Q: The target is a phage tail assembly chaperone from Clostridium, or possibly one domain of it.

Target sequence: MTNALDLLLGNEELLQKPSKEFIVRRLSRGDVEFKLTLEAVTMNQFKHIQQMCTDKRGTVDAIGVQVMLLTYGVREFNNKLAENKDKLQDTFTKLGVANSEGLVQKVLLPGEISTIASEITDLSGFGG

Starting minibinder: GVPEIRAQLREFERLAKQVEQIDDAEERSRQRVILHKEKLRFIKRSIADLEANGDPDDPADVAMLSLAKQMRVATKLVIIAYKMLYEDAKAAS

Predicted starting complex, target first:
Amino acid sequence: MTNALDLLLGNEELLQKPSKEFIVRRLSRGDVEFKLTLEAVTMNQFKHIQQMCTDKRGTVDAIGVQVMLLTYGVREFNNKLAENKDKLQDTFTKLGVANSEGLVQKVLLPGEISTIASEITDLSGFGG
Amino acid sequence: GVPEIRAQLREFERLAKQVEQIDDAEERSRQRVILHKEKLRFIKRSIADLEANGDPDDPADVAMLSLAKQMRVATKLVIIAYKMLYEDAKAAS
Repeated sequence: MTNALDLLLGNEELLQKPSKEFIVRRLSRGDVEFKLTLEAVTMNQFKHIQQMCTDKRGTVDAIGVQVMLLTYGVREFNNKLAENKDKLQDTFTKLGVANSEGLVQKVLLPGEISTIASEITDLSGFGG
Repeated sequence: GVPEIRAQLREFERLAKQVEQIDDAEERSRQRVILHKEKLRFIKRSIADLEANGDPDDPADVAMLSLAKQMRVATKLVIIAYKMLYEDAKAAS
């Protein structure tokens, strides 16, 4: 085994972000699961979230952080992914929301947002 | 119990307001991190107490446990964000 960078370049699957499936039981119906794909967020994404959710006095909006975390960490709600743009725009229009942050808050209960945010945090390795 | 947990959470709100009155940006940022870490420890103890001693048929105990679990997540994320702000303030001083 050579050095750590040689190992990484020889095994590029190590660069894929951790992910997992999450089923929102309240929104599932019998034979159809309301399934979300959770992914880790990057440090740059979290810095952006922190900057957007911090007022000019330095106070952090905890609810806003959770909501924005879902907009990056839930693949189906992430409007930065090219494959999602048309579907999300149609969904925004039909549900009367302006963006993914509005969609998250319209679709999910506060406890569901909190639980999913915790799962994304764990996938991202925060604190450890 | 629930009333004691609510009282302590209000005390953390009061302390947060005092921290926001600190003029020095670096010190204010440092104290925000400390305070929220203390709050997280309290929330974790409260969850453990409610899980061990709470009545699952009492709506007040069930509601407080649910709220405390949501607050745990929010507080962990806020600590991470305030640590980033503290490091920025240290670098600027």

A: Every structure and outcome here is a computational prediction, not a measurement.

Q: Is Y82F predicted to bind better than the starting design?

A: No, predicted binding declines sharply, and the variant has no reliable pose. The binder's Tyr82, in helix 3, rests against the target's Val60 and hydrogen-bonds to its backbone. Phenylalanine keeps the ring but lacks the hydroxyl, which suggests that this bond anchors the helix.

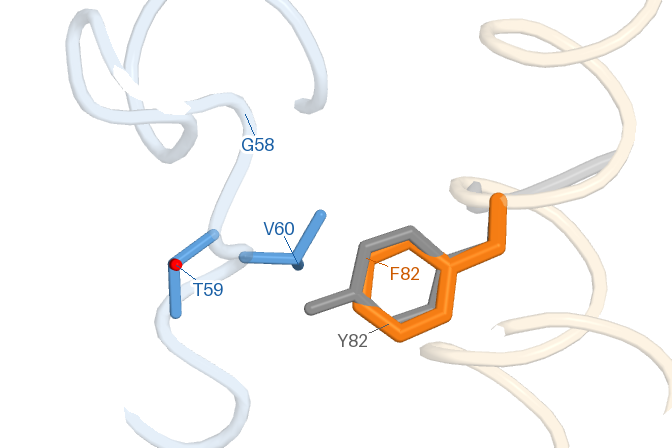
Y82F, overlaid on the earlier pose near Gly58, Thr59 and Val60, with the old side chain gray, the new one orange and target residues blue. Only one of the repeated predictions is pictured each time, with dashes for its possible hydrogen bonds; the discussion ignores those that don't recur across predictions.

Q: Describe the change in predicted affinity from L85P.

A: It falls steeply, again without a trustworthy pose. Leu85, in the binder's helix 3, lies against the target's Gln50 and Thr54. Proline cannot donate a backbone hydrogen bond and probably distorts the helix.

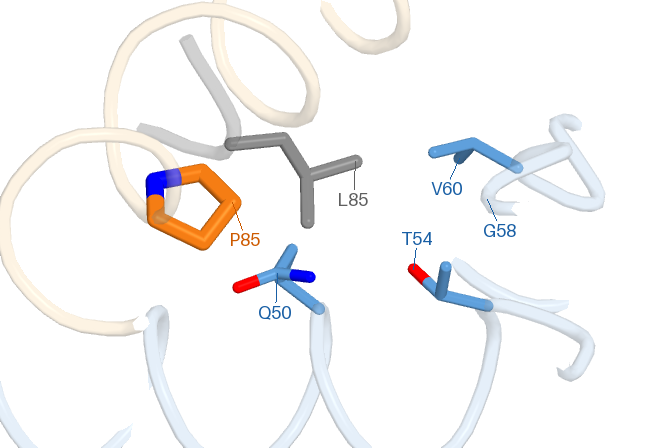
L85P, overlaid on the earlier pose near the target's Gln50, Thr54, Gly58 and Val60.

Q: Quick check on L77S: gain, loss, or wash?

A: A large predicted loss, with no dependable placement. From helix 3, the binder's Leu77 nestles among the target's Phe46, Val65, Gln66, Leu69 and Thr121. Small, polar serine presumably leaves this mostly hydrophobic pocket unfilled.

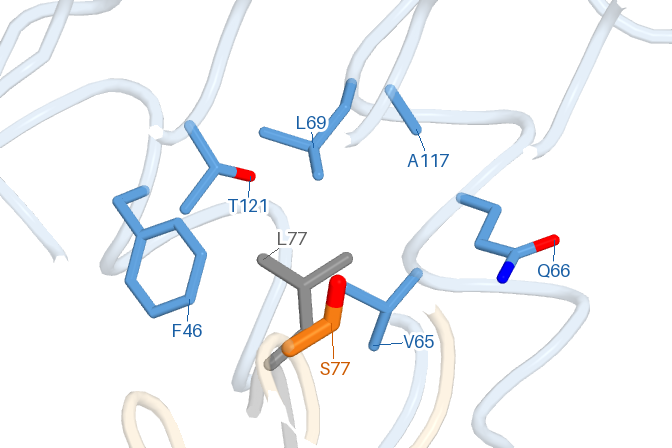
L77S with the target's Phe46, Val65, Leu69 and Thr121.

Q: How does Q70S/L85N change affinity?

A: The prediction raises it, and this variant becomes the incumbent. Both edits are in helix 3. Gln70 lay against the target's Gly111 and Ser114, whereas serine only grazes Ser114. Asn85 replaces leucine's nonpolar contact with hydrogen bonds to the target's Gln50, Thr54 and Gly58 backbone.

Elsewhere, the binder's Arg28 and Arg32 gain hydrogen bonds to the target's Arg57 backbone and Thr59 respectively, and Val78 reaches target Val60, while Met84 leaves target Met43. An amide plausibly suits the polar surroundings of position 85, but neither edit can be credited alone.

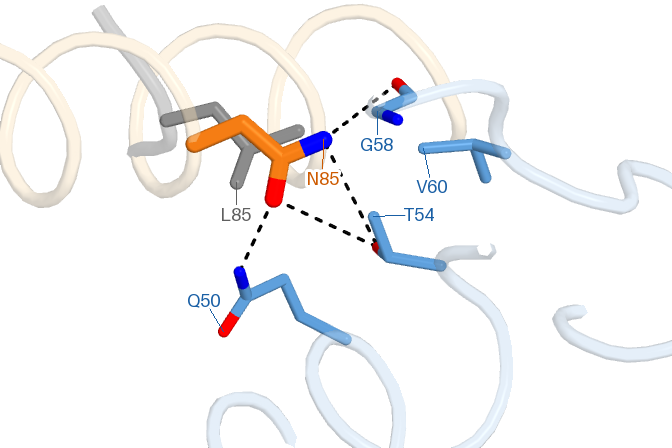
L85N with the target's Gln50, Thr54, Gly58 and Val60.

Q: How would you describe the impact of E20R on binding?

A: Positive in the prediction, so it joins the incumbent. The binder's Glu20, in helix 1, made only a backbone hydrogen bond with the target's Arg57. Arginine keeps it, leans against Arg57 despite their shared charge, and adds a salt bridge to Asp55 and a hydrogen bond to Thr59. The benefit could come from these contacts or from removing a negative charge near Asp55.

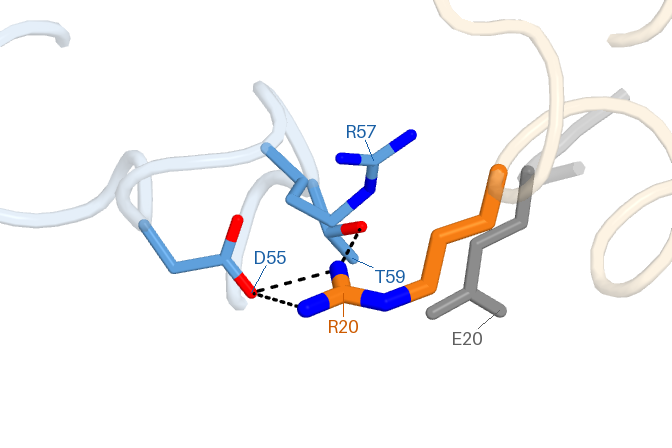
E20R with the target's Asp55, Arg57 and Thr59.

Q: Compared with the incumbent, does A74Y improve binding?

A: No, predicted binding declines greatly. Ala74, in the binder's helix 3, just brushes the target's Ala62 and Gln66. Tyrosine presses on Gln66, and the binder's Leu77 trades its contact with target Val65 for Gln66. The bulky ring may be unseating that leucine.

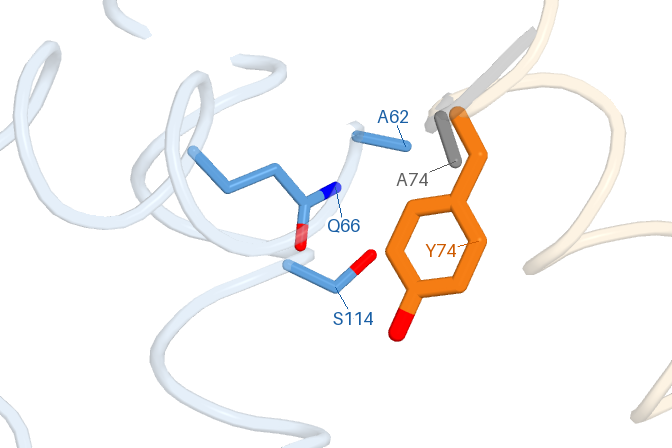
A74Y with the target's Ala62, Gln66 and Ser114.

Q: What happens to predicted affinity with S70N?

A: It holds steady, and Ser70 stays. Asparagine turns a glancing contact with the target's Ser114 into a closer, hydrogen-bonded one. Such a bond may do little more than replace one with water.

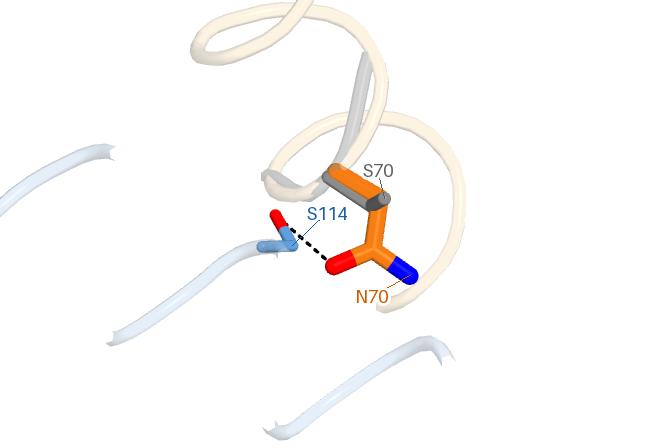
S70N with the target's Ser114.

Q: R20N: gain, loss, or wash?

A: A predicted wash, so Arg20 remains. Asparagine keeps only the backbone hydrogen bond with the target's Arg57, giving up the links to Asp55 and Thr59. Since that costs so little, the earlier gain may owe more to removing glutamate than to arginine's salt bridge.

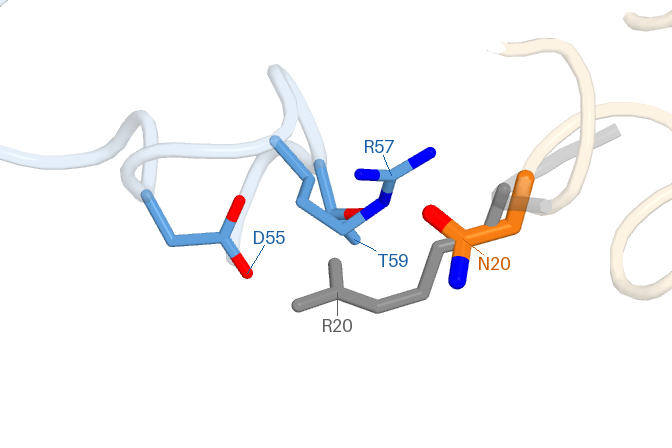
R20N with the target's Asp55, Arg57 and Thr59.

Q: What does A81H do to affinity?

A: It probably lowers it a great deal, going by the prediction. Ala81, in the binder's helix 3, fits against the target's Gln50 and Val60. Histidine also reaches Phe46, Ile49 and Val65, but the binder's Leu77 and Met84 both lose Phe46. The ring seems to crowd out its neighbours.

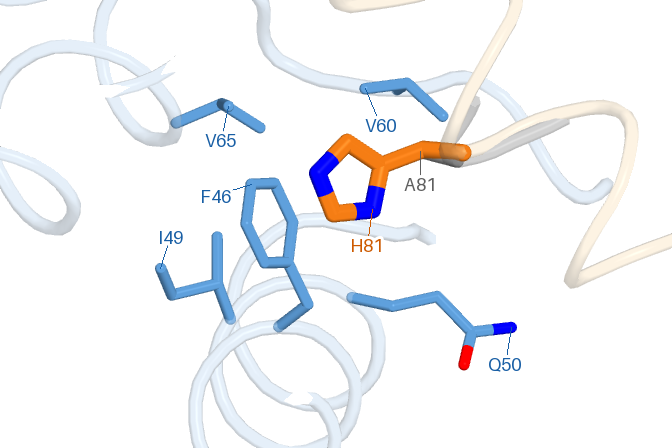
A81H with the target's Phe46, Ile49, Gln50, Val60 and Val65.

Q: What is the impact of R20M/M84Q?

A: Strongly negative in the prediction, with no credible pose. Methionine cannot make Arg20's salt bridge, and glutamine puts a polar amide where helix 3's Met84 lay along the target's Phe46, Lys47 and Gln50. Position 20 tolerated asparagine, so suspicion falls on M84Q, though this pair cannot establish that.

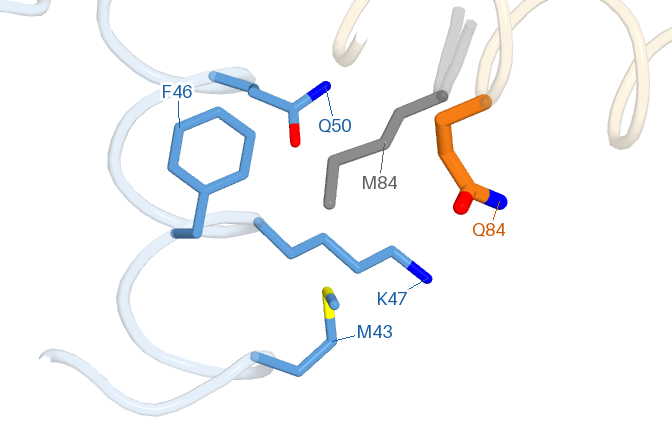
M84Q with the target's Met43, Phe46, Lys47 and Gln50.

Q: Does R32Y bind better than the incumbent?

A: Yes, predicted binding improves, making this the new incumbent. Arg32, in the binder's helix 2, hydrogen-bonded to the backbone of the target's Arg57 and Gly58. Tyrosine drops those bonds but still lies against Gly58 and hydrogen-bonds to Thr59. The binder's Asn85 settles against target Thr54 and lets go of Gly58. The contacts do not clearly explain the gain, though less positive charge near Arg57 might help.

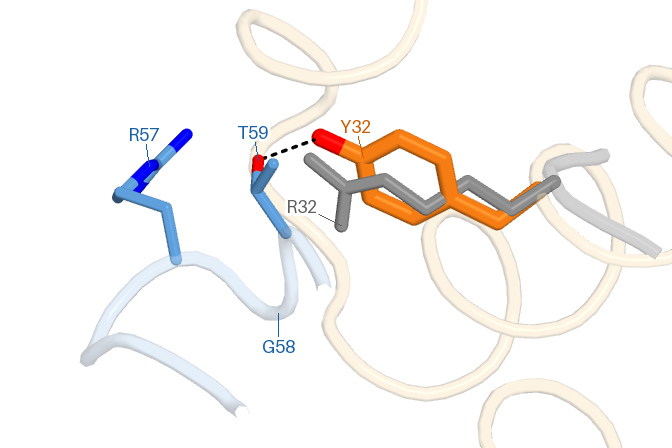
R32Y with the target's Arg57, Gly58 and Thr59.

Q: Describe the change in predicted affinity from K76E.

A: It holds steady, and the edit is not kept. Lys76, in the binder's helix 3, only skims the target's Gly128, and glutamate makes no lasting contact. Charge appears to matter little at this edge.

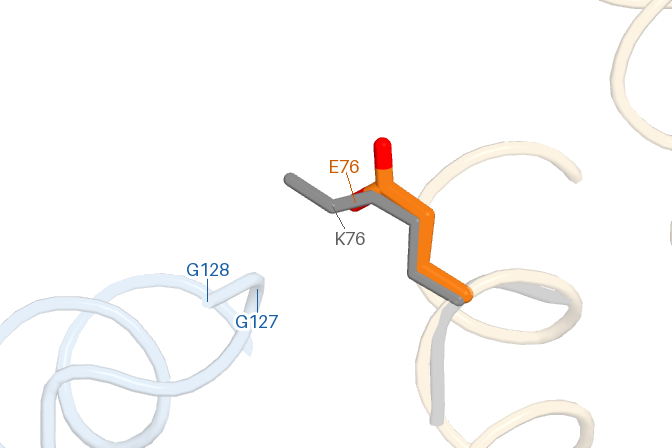
K76E with the target's Gly127 and Gly128.

Q: Is R28D a gain, a loss, or a wash?

A: A heavy predicted loss, leaving the pose uncertain. Arg28, in the binder's helix 2, lies along the target's Arg57 and hydrogen-bonds to its backbone, although both are positive. Aspartate offers the opposite charge, but it is short and cannot donate that bond. Reach and hydrogen bonding seem to outweigh charge here.

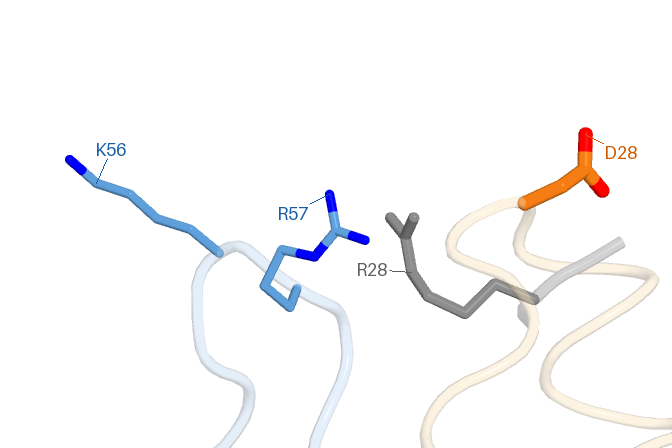
R28D, overlaid on the earlier pose near the target's Lys56 and Arg57.

Q: How does M84L/D88W change affinity?

A: It is predicted to lower it greatly. In the incumbent's helix 3, Met84 touches the target's Met43, Phe46, Lys47 and Gln50, while Asp88 forms a salt bridge with Lys47 and a hydrogen bond with Gln50. Leucine retains only Phe46 and Gln50, tryptophan finds no stable partner, and the binder's Asn85 loses target Thr54. Either edit could be responsible.

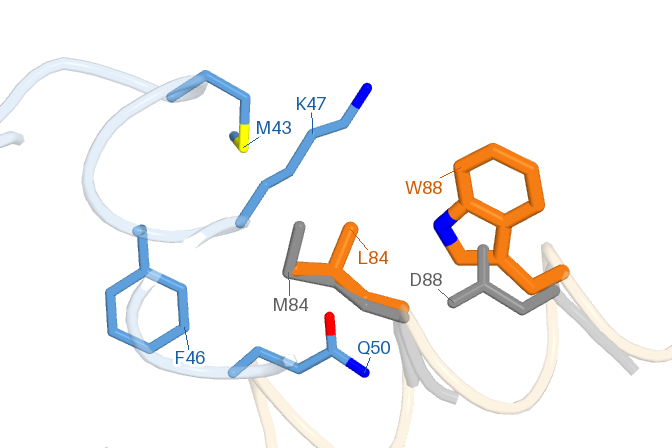
M84L/D88W with the target's Met43, Phe46, Lys47 and Gln50.

Q: How would you describe the impact of Y32Q?

A: Negligible in the prediction, so Tyr32 stays. Glutamine only brushes the target's Arg57, Gly58 and Thr59, while the binder's Asn85 regains its bond to Gly58 and sits less closely against Thr54. The ring looks dispensable, which fits the idea that removing arginine was what helped.

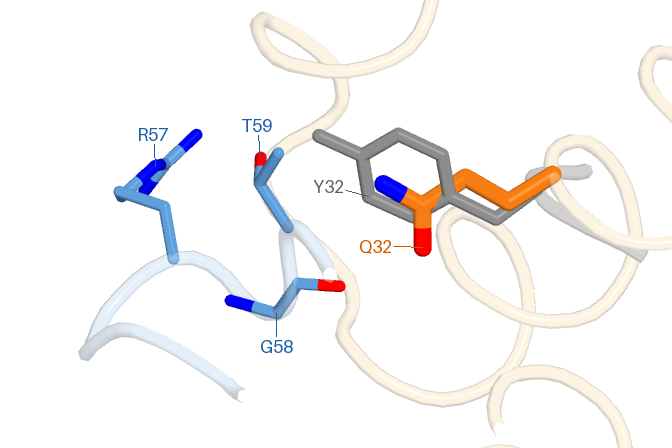
Y32Q with the target's Arg57, Gly58 and Thr59.

Q: Does A81H/D88E improve on the incumbent?

A: No, predicted binding declines. His81 again spreads onto the target's Phe46, Ile49 and Val65, while Glu88 preserves aspartate's bonds to Lys47 and Gln50. The binder's Val73 gains target Ser114, but Met84 loses Phe46 and Asn85 loses Thr54. Crowding by histidine is the likely cause, given its earlier result. The drop is milder this time, but the incumbent also differs, so glutamate cannot be credited.

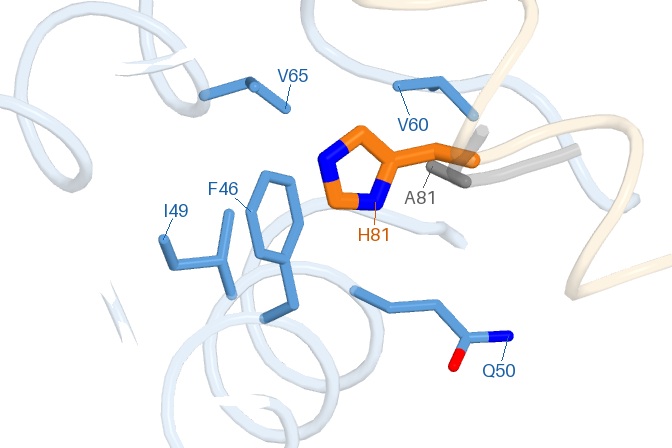
A81H with the target's Phe46, Ile49, Gln50, Val60 and Val65.

Q: What happens to predicted affinity with R28A/L77N?

A: It falls. Ala28 gives up arginine's hold on the target's Arg57, and Asn77 only loosely contacts the pocket that leucine filled. The binder's Asp23 gains a salt bridge to Arg57, while Ile22 loses its backbone bond there. Both edits remove seemingly useful contacts. Their shares are unknown, as is why the pair costs less than R28D or L77S alone.

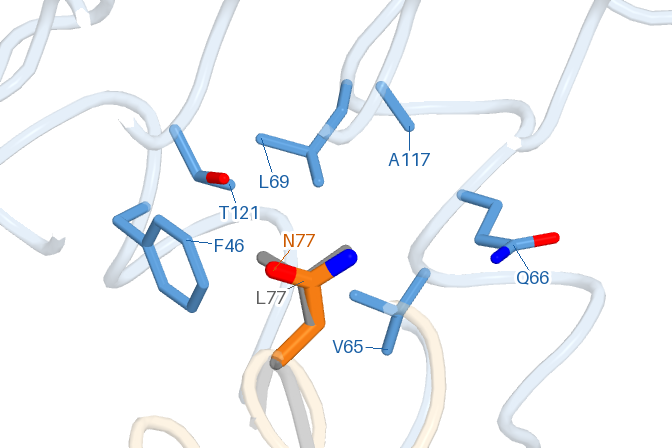
L77N with the target's Phe46, Val65, Leu69 and Thr121.

Q: Quick check on D23Q: gain, loss, or wash?

A: A predicted wash, and Asp23 is retained. From this binder loop, aspartate and glutamine alike hardly reach the target's Arg57, so the charge probably contributes little.

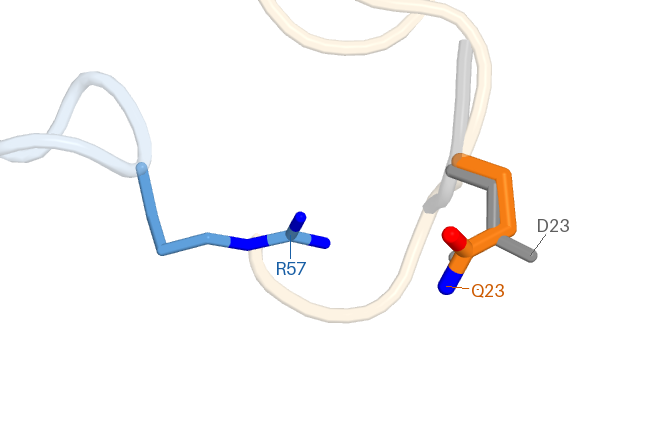
D23Q with the target's Arg57.

Q: How does I80K change affinity?

A: The prediction leaves it about unchanged, so Ile80 stays. Lysine at this helix 3 position still lies against the target's Phe46 and Phe126, though the binder's Leu77 loses target Thr121. Lysine's hydrocarbon stem can probably stand in for isoleucine, with its charge pointing toward water.

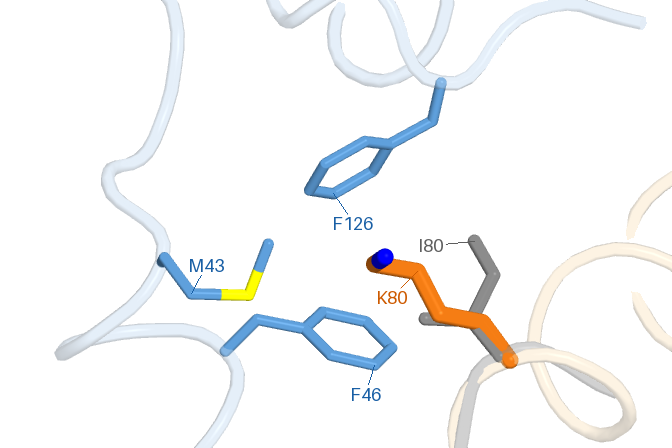
I80K with the target's Met43, Phe46 and Phe126.

Q: Which design comes out best overall?

A: The one carrying E20R/R32Y/Q70S/L85N. It is predicted to bind far better than the start, with a confidently modelled interface.

Final sequence: GVPEIRAQLREFERLAKQVRQIDDAEERSRQYVILHKEKLRFIKRSIADLEANGDPDDPADVAMLSLAKSMRVATKLVIIAYKMNYEDAKAAS

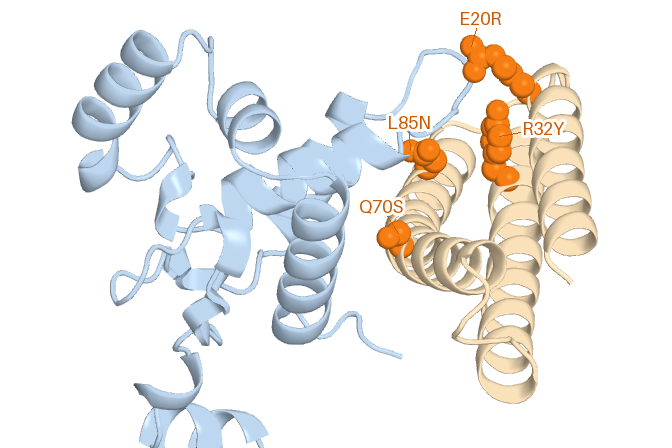
The final complex, with the target pale blue, the binder pale orange and side chains that differ from the start as orange spheres.

Q: What does this target want from a binder?

A: The predictions favor a closely fitted helix 3. Binder position 77 wants a hydrophobic side chain such as leucine for the pocket around the target's Phe46, Val65 and Leu69, and position 82 wants tyrosine, with its bond to the Val60 backbone. Small residues suit 74 and 81. Met84 against target Phe46, Asn85 by Gln50 and Thr54, and an acid at 88 facing Lys47 also look favorable, though that evidence comes from paired edits.

At the target's loop from Asp55 to Thr59, the predictions favor arginine at binder position 28, arginine or asparagine over glutamate at 20, and tyrosine or glutamine over arginine at 32. Positions 23, 70, 76 and 80 tolerate the changes tried. Avoid proline at 85, large rings at 74 or 81, small polar residues at 77, phenylalanine at 82 and aspartate at 28.